# Mutating a minibinder against a Crocosphaera watsonii TPR repeat protein

The target is FOG: TPR repeat, from Crocosphaera watsonii, or possibly one domain of it.

Target sequence: MGLGLNYHEMQQSSTALEYYQEALPIAQQSGDRRVVGAALNNMGASYQSLGQYQEALTYYERALPITQQVDKPADIAKTLNNIGEINSIIGEQDNALQYYQEALYMAQKVGDPLLEQKILNNIAQIGD

Starting binder: PKKEFLPILKRALEAVKSAEPDSPEFNAHSVRFAAIFNLAALLFASDDDDEEDEEDFEELTKMISRFSKLDPDFDFDKYKFPIN

Computed backbone of the complex, before any changes:
Amino acid sequence: MGLGLNYHEMQQSSTALEYYQEALPIAQQSGDRRVVGAALNNMGASYQSLGQYQEALTYYERALPITQQVDKPADIAKTLNNIGEINSIIGEQDNALQYYQEALYMAQKVGDPLLEQKILNNIAQIGD
Amino acid sequence: PKKEFLPILKRALEAVKSAEPDSPEFNAHSVRFAAIFNLAALLFASDDDDEEDEEDFEELTKMISRFSKLDPDFDFDKYKFPIN
Repeated sequence: MGLGLNYHEMQQSSTALEYYQEALPIAQQSGDRRVVGAALNNMGASYQSLGQYQEALTYYERALPITQQVDKPADIAKTLNNIGEINSIIGEQDNALQYYQEALYMAQKVGDPLLEQKILNNIAQIGD
Repeated sequence: PKKEFLPILKRALEAVKSAEPDSPEFNAHSVRFAAIFNLAALLFASDDDDEEDEEDFEELTKMISRFSKLDPDFDFDKYKFPIN
């Protein structure tokens, strides 16, 4: 059951999952770990849009060590923020704050003000 | 392995072209193209010394240009490395 998504957005997310499942073995075979991390993160985002939060968390958690190994701070920040959002949704507010703070640190290393502001907004909502 | 995305992208683009505009099939094919294209673009961008990649970059550029004409309102940025 989707959380406020309209029918088209749910179909797009479900469709995207099918194609990421097709693409993931190709990405893995390529040996390019950034592409594998991107595919896993995008699968997580698709599951999150469908309201399947445990599945989303599983894929984000698989993506995180790969993005850390690739050491692209923007990718790390986005994955950490996404894990934080899942933890916030499922009521784990202390965990969410911890992930958001790590994401903020990485966003500041990049110098990406839109990414930083998104994470700050998420932190501000903790405890509301 | 990275060249395996090209035939997938070509098939998706032909499927968009062949489908009834704004039908569920059309939308599904547009999503397939966007999802796979963004992964392919990362692969070709990360391997910056290969002269064969220049031809593949040109082909990718032509494909995204054709896609934009077929589905001009599609939110392509949604399928980059997303933040929720």

All structures and binding effects here are a prediction model's estimates, presumably reasonable but never measured.

## I36Y and L43G

With I36Y and L43G, both in the binder's second helix, predicted affinity increases sharply. I36 lay against target Y19, whereas the tyrosine rests on target A23 and hydrogen-bonds to target E22, which isoleucine cannot do. G43 gives up most of leucine's contact with target D32 and V35, and binder P1 moves against both. The new bond and the freed space may each contribute. This variant becomes the running best.

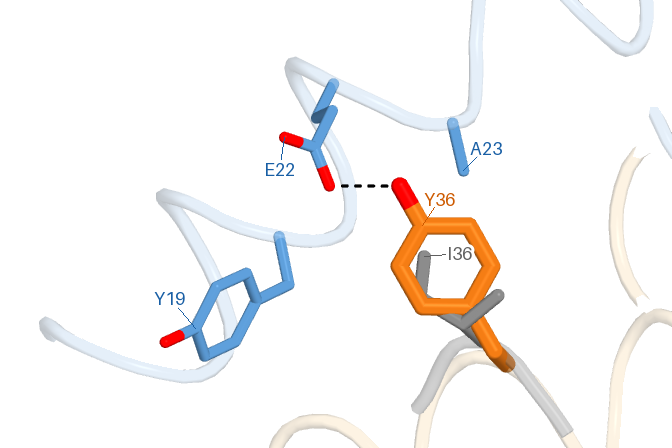
I36Y beside target Y19, E22 and A23, with the old side chain gray, the new one orange and target residues blue. Each close-up shows one of several predicted models, with close polar atoms joined by dashes; the text follows the consensus of the predictions, so the two can differ.

## D47Y and N84D

The loop mutations D47Y and N84D leave computed binding about level, and neither is kept. Binder position 47 makes no lasting contact in either form. At the C-terminus, D84 trades asparagine's hydrogen bonds, including those to target Q48 and Y60, for a salt bridge with target K118, apparently an even exchange.

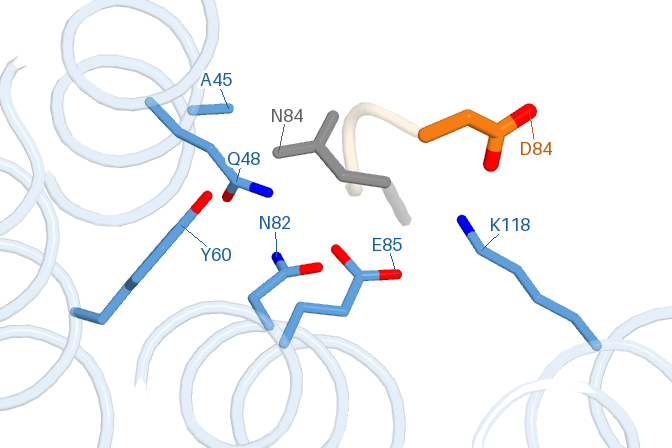
N84D near target Q48, Y60 and K118.

## V31N and K78Y

The variant combining V31N and K78Y is far inferior by the score. V31, in the second helix, fitted against target Q12, T15 and A16, but the polar asparagine retains only T15. In the binder's tail, Y78 gains hydrogen bonds to target S13 and the backbone of target E9. Lost packing at position 31 plausibly outweighs those gains.

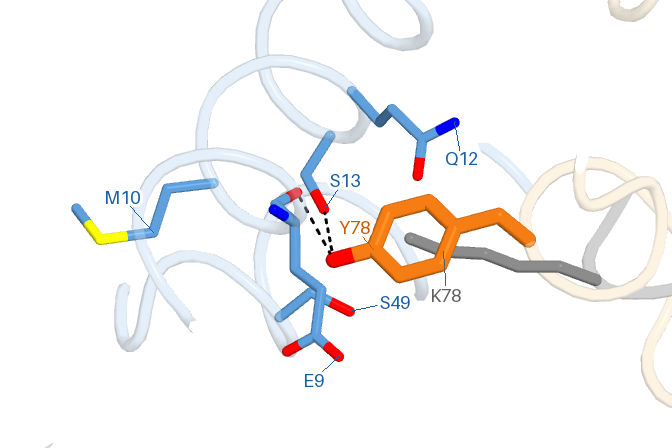
K78Y with target E9, Q12 and S13.

## V31Q

On its own, V31Q makes computed binding go down steeply. The model can no longer place the binder reliably, so glutamine's contacts are unknown. Together with the asparagine variant, this suggests that the patch around target T15 and A16 prefers a compact nonpolar side chain to an amide.

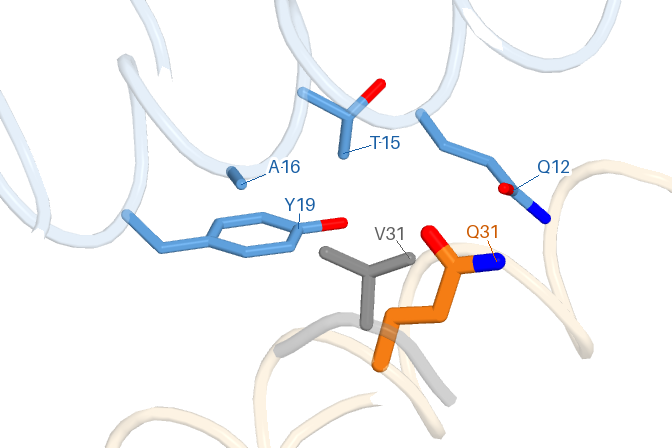
V31Q with target Q12, T15, A16 and Y19.

## P82A

In the tail, P82A is expected to help. Proline sat against target N42 and A45, with a backbone hydrogen bond to target N82. Alanine's backbone bonds to target N41, N42 and N82, and the backbone of binder K80 now reaches N42 too. Removing proline's ring frees a backbone NH and loosens the chain, which probably lets it meet these asparagines. P82A joins the running best.

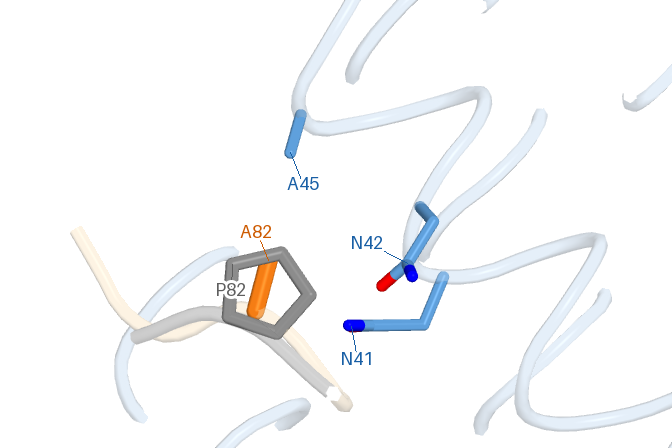
P82A alongside target N41, N42 and A45.

## R32Y and L39I

Predicted affinity decreases greatly with R32Y and L39I in the second helix. Y32 stays on target Y19 but lacks arginine's salt bridge to target E22. I39 keeps leucine's contacts with target Y20 and V35 while losing target A38 and A39. Isoleucine branches closer to the backbone and may fill this hydrophobic hollow less well, though either mutation could be responsible.

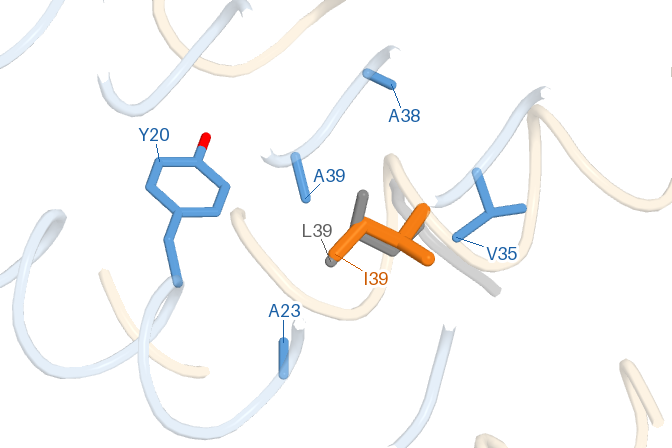
L39I among target Y20, V35, A38 and A39.

## N27M and Y79F

Pairing N27M with Y79F makes little difference to the score, so the running best stands. M27, in the second helix, reaches target Q11 and Q12, where asparagine only grazed target H8. F79 lies on target A16 as tyrosine did. Binder K80 loses its bond to target N42 and binder F81 loses some packing, perhaps canceling methionine's gain.

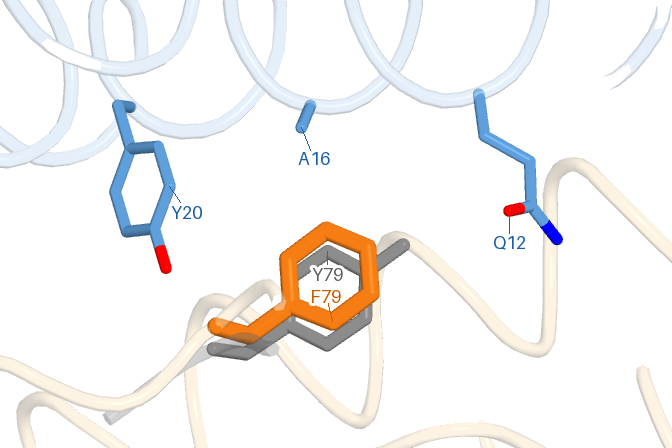
Y79F near target Q12, A16 and Y20.

## R32L and K78Y

R32L together with K78Y is expected to hurt. Leucine touches target Y19, E22 and A23 but cannot form the salt bridge. Position 78 leaves target Q12 and hydrogen-bonds to target D32. The whole binder sits differently, so the decline is hard to assign to any one contact.

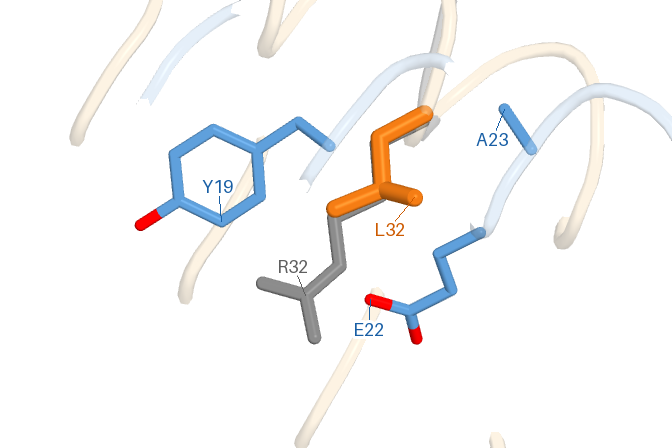
R32L by target Y19, E22 and A23, with the old binder laid onto the new pose.

## I8Y and A35W

Computed binding goes far down with I8Y in the first helix and A35W in the second. I8 only brushed target I26, while A35 sat against target Y20. No trustworthy arrangement emerges for the variant. Tryptophan may simply be too large for alanine's space, although Y8 could also disturb the binder.

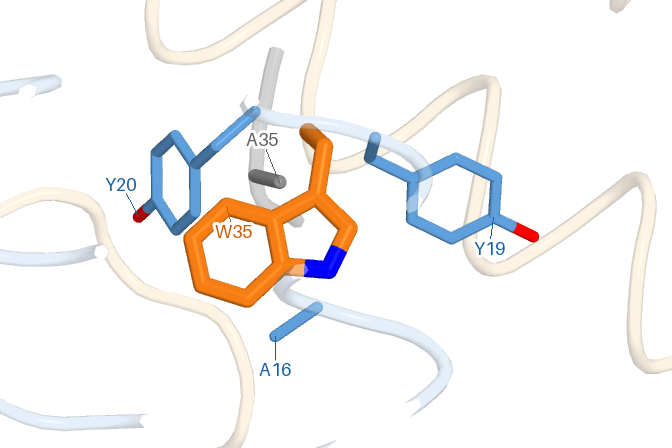
A35W with target A16, Y19 and Y20.

## P1F and N27K

P1F with N27K is markedly inferior by the score. The N-terminal proline nestled among target A27, S30, D32 and V35, whereas phenylalanine merely skims S30. K27 finds no stable partner, and binder F5 slips off target A23. The aromatic ring seems a poor fit where proline was tucked in.

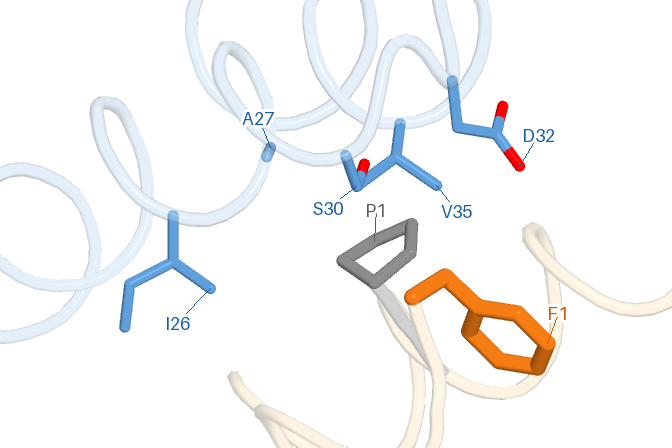
P1F near target A27, S30, D32 and V35.

## P1S and A35V

When P1S is combined with A35V, predicted affinity increases. S1 lies against target I26 and A27 and makes a backbone hydrogen bond to target S30. Binder V35 extends alanine's contact with target Y20 to A16 and Y19, so a modest enlargement appears to fill this hydrophobic space. The credit cannot be divided, and both mutations enter the running best.

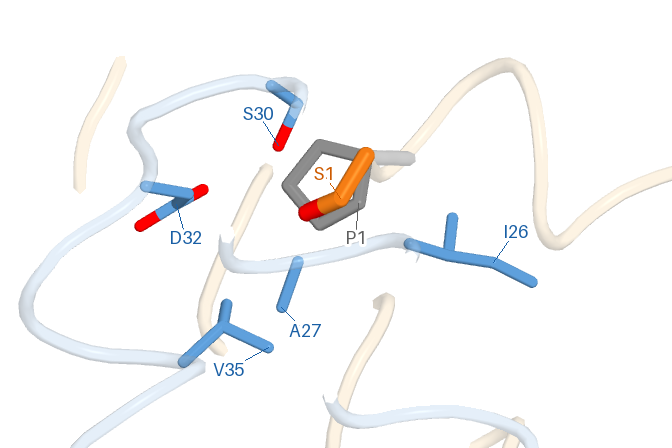
P1S beside target I26, A27 and S30.

## N84R

N84R leaves predicted affinity essentially unchanged and is not carried forward. Arginine replaces the hydrogen bonds to target Q48 and Y60 with bonds to target S49 and the backbone of target A45. Its own backbone still holds target N82 and K118. This end of the interface seems to accept either charge.

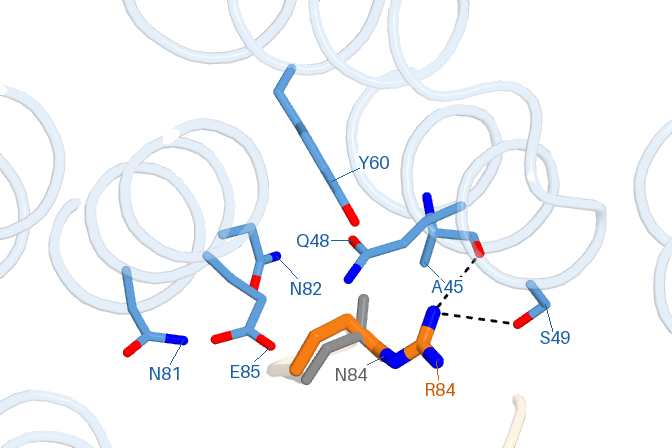
N84R with target A45, Q48, S49 and Y60.

## V35A and G43F

The reversion V35A, made along with G43F, is expected to hurt badly. Alanine gives up target A16 and Y19. F43 presses on target S30, D32 and V35, while binder S1 loses its hold on target A27 and S30. The ring may crowd out the N-terminus, so its added contacts could come at a cost.

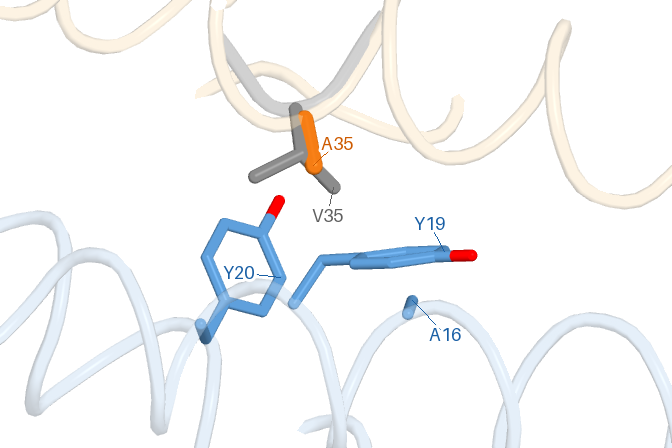
V35A next to target A16, Y19 and Y20.

## R32K

Computed binding holds steady with R32K, and arginine stays. Lysine remains against target Y19 but makes no salt bridge with target E22. That bridge therefore looks dispensable here, and its loss alone is unlikely to explain the tyrosine and leucine variants.

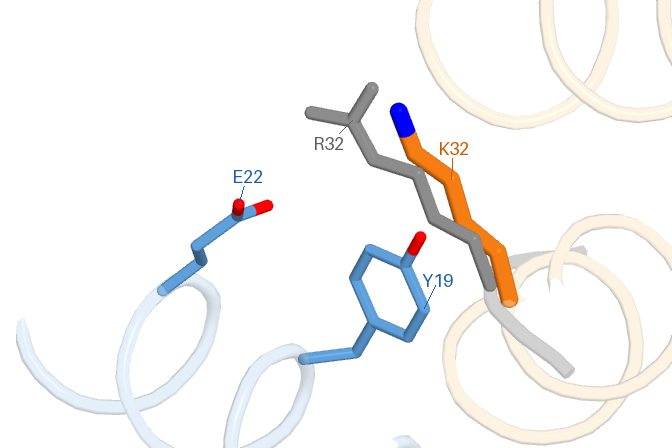
R32K with target Y19 and E22.

## Y36T and Y79F

Predicted affinity decreases with Y36T and Y79F. The short threonine loses tyrosine's packing and hydrogen bonds at target E22 and A23. F79 keeps the backbone bond to target N42 and adds contact with target Q12. Since Y79F appeared earlier in a neutral variant, position 36 is the likelier cause.

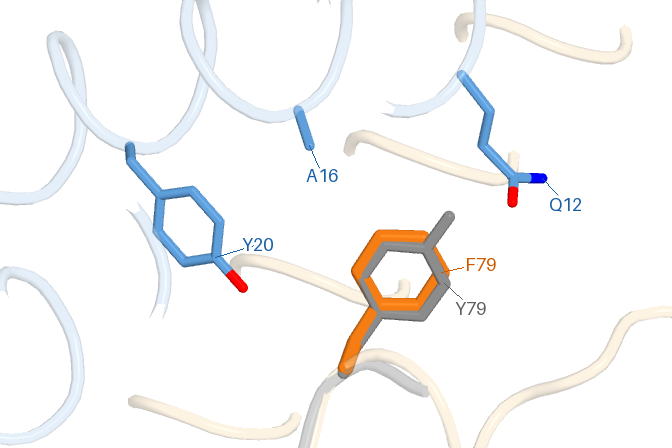
Y79F in this variant, with target Q12, A16 and Y20.

## G43A

G43A neither raises nor lowers the score appreciably, so glycine remains. Alanine, like glycine, hardly reaches target D32 and V35, although binder S1 loses contact with target A27. There appears to be room for a methyl group here.

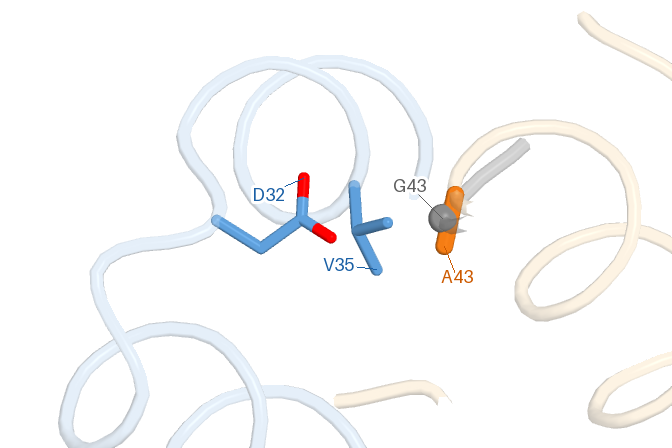
G43A opposite target D32 and V35.

## A28F and Y36W

A28F and Y36W, both in the second helix, send computed binding well down. F28 firms up a faint contact with target T15. W36 covers target E22, A23 and I26 but lacks tyrosine's hydrogen bonds, and binder R32 loses its salt bridge. Aromatic bulk may be no substitute for a well-placed hydroxyl, though F28 could share the blame.

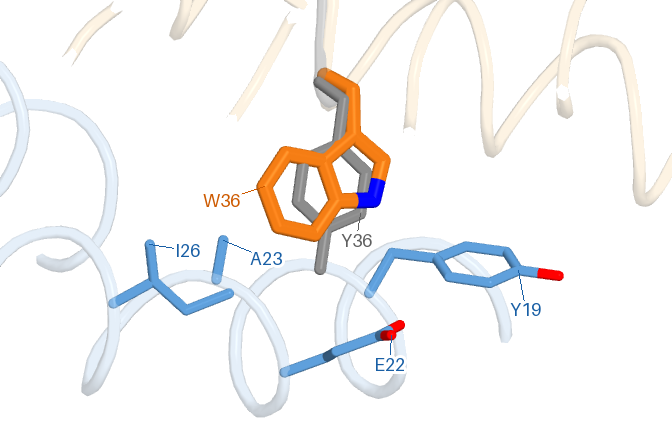
Y36W with target Y19, E22, A23 and I26.

## V35I and Y79P

The variant with V35I and Y79P is comparable by the score and is not adopted. I35 keeps target A16 and Y20 but loses Y19. P79 drops the backbone bond to target N42, and binder F81 loses target A38 and N41. New salt bridges from binder K78 and K80 to target E9 may compensate.

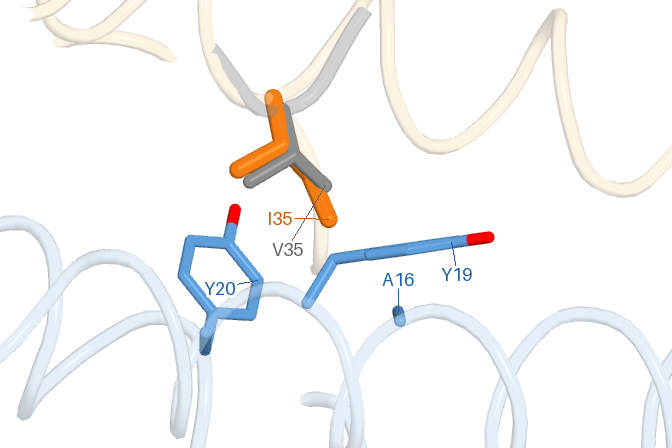
V35I with target A16, Y19 and Y20.

## N84H

With N84H, predicted affinity stays about where it was, and asparagine is retained. Histidine hydrogen-bonds to target Q48 and S49 in place of Q48 and Y60, and preserves the backbone bonds to target N82 and K118. Once again, one polar side chain seems to serve as well as another.

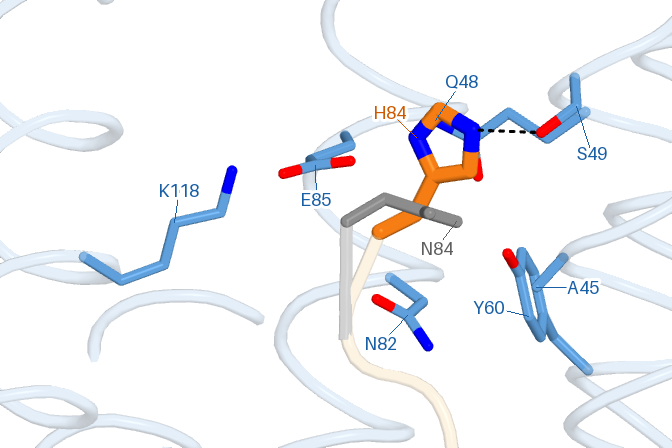
N84H among target Q48, S49, Y60, N82 and K118.

## The resulting design

The best design overall carries P1S, A35V, I36Y, L43G and P82A. It is far superior to the start by the score, and its interface is modeled with confidence.

Final binder: SKKEFLPILKRALEAVKSAEPDSPEFNAHSVRFAVYFNLAALGFASDDDDEEDEEDFEELTKMISRFSKLDPDFDFDKYKFAIN

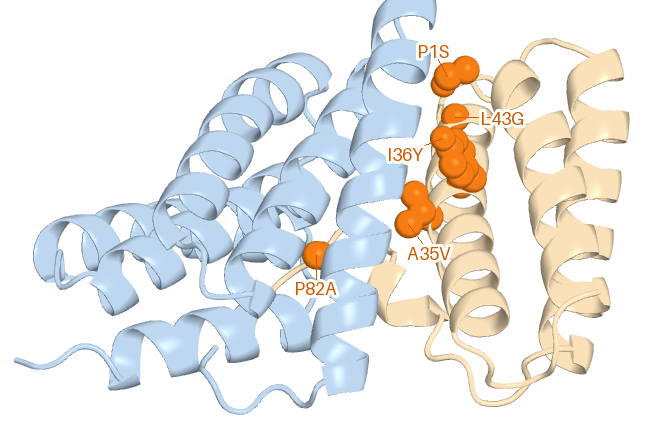
The final complex, with the target pale blue, the binder pale orange and the side chains that differ from the start as orange spheres.

## What this target wants from a binder

The predictions favor compact hydrophobic side chains along the binder's second helix: valine at 31 against target T15 and A16, valine or perhaps isoleucine at 35 against target Y20, and leucine at 39 reaching target A38 and A39. They favor tyrosine at 36, hydrogen-bonding to target E22 and A23, and accept arginine or lysine at 32. Small residues seem to suit 43 and the N-terminus, beside binder F5's contact with target A23, I26 and V35.

In the tail, they favor alanine over proline at 82, with the backbone bonding to target N41, N42 and N82. Binder F81 and I83 supply packing, though neither was varied, and position 84 tolerates several polar side chains.

The clearest thing to avoid is an amide at 31. Large aromatics at 1, 35 and 43, and threonine or tryptophan at 36, also accompany lower predicted affinity, although each was tested only alongside another mutation.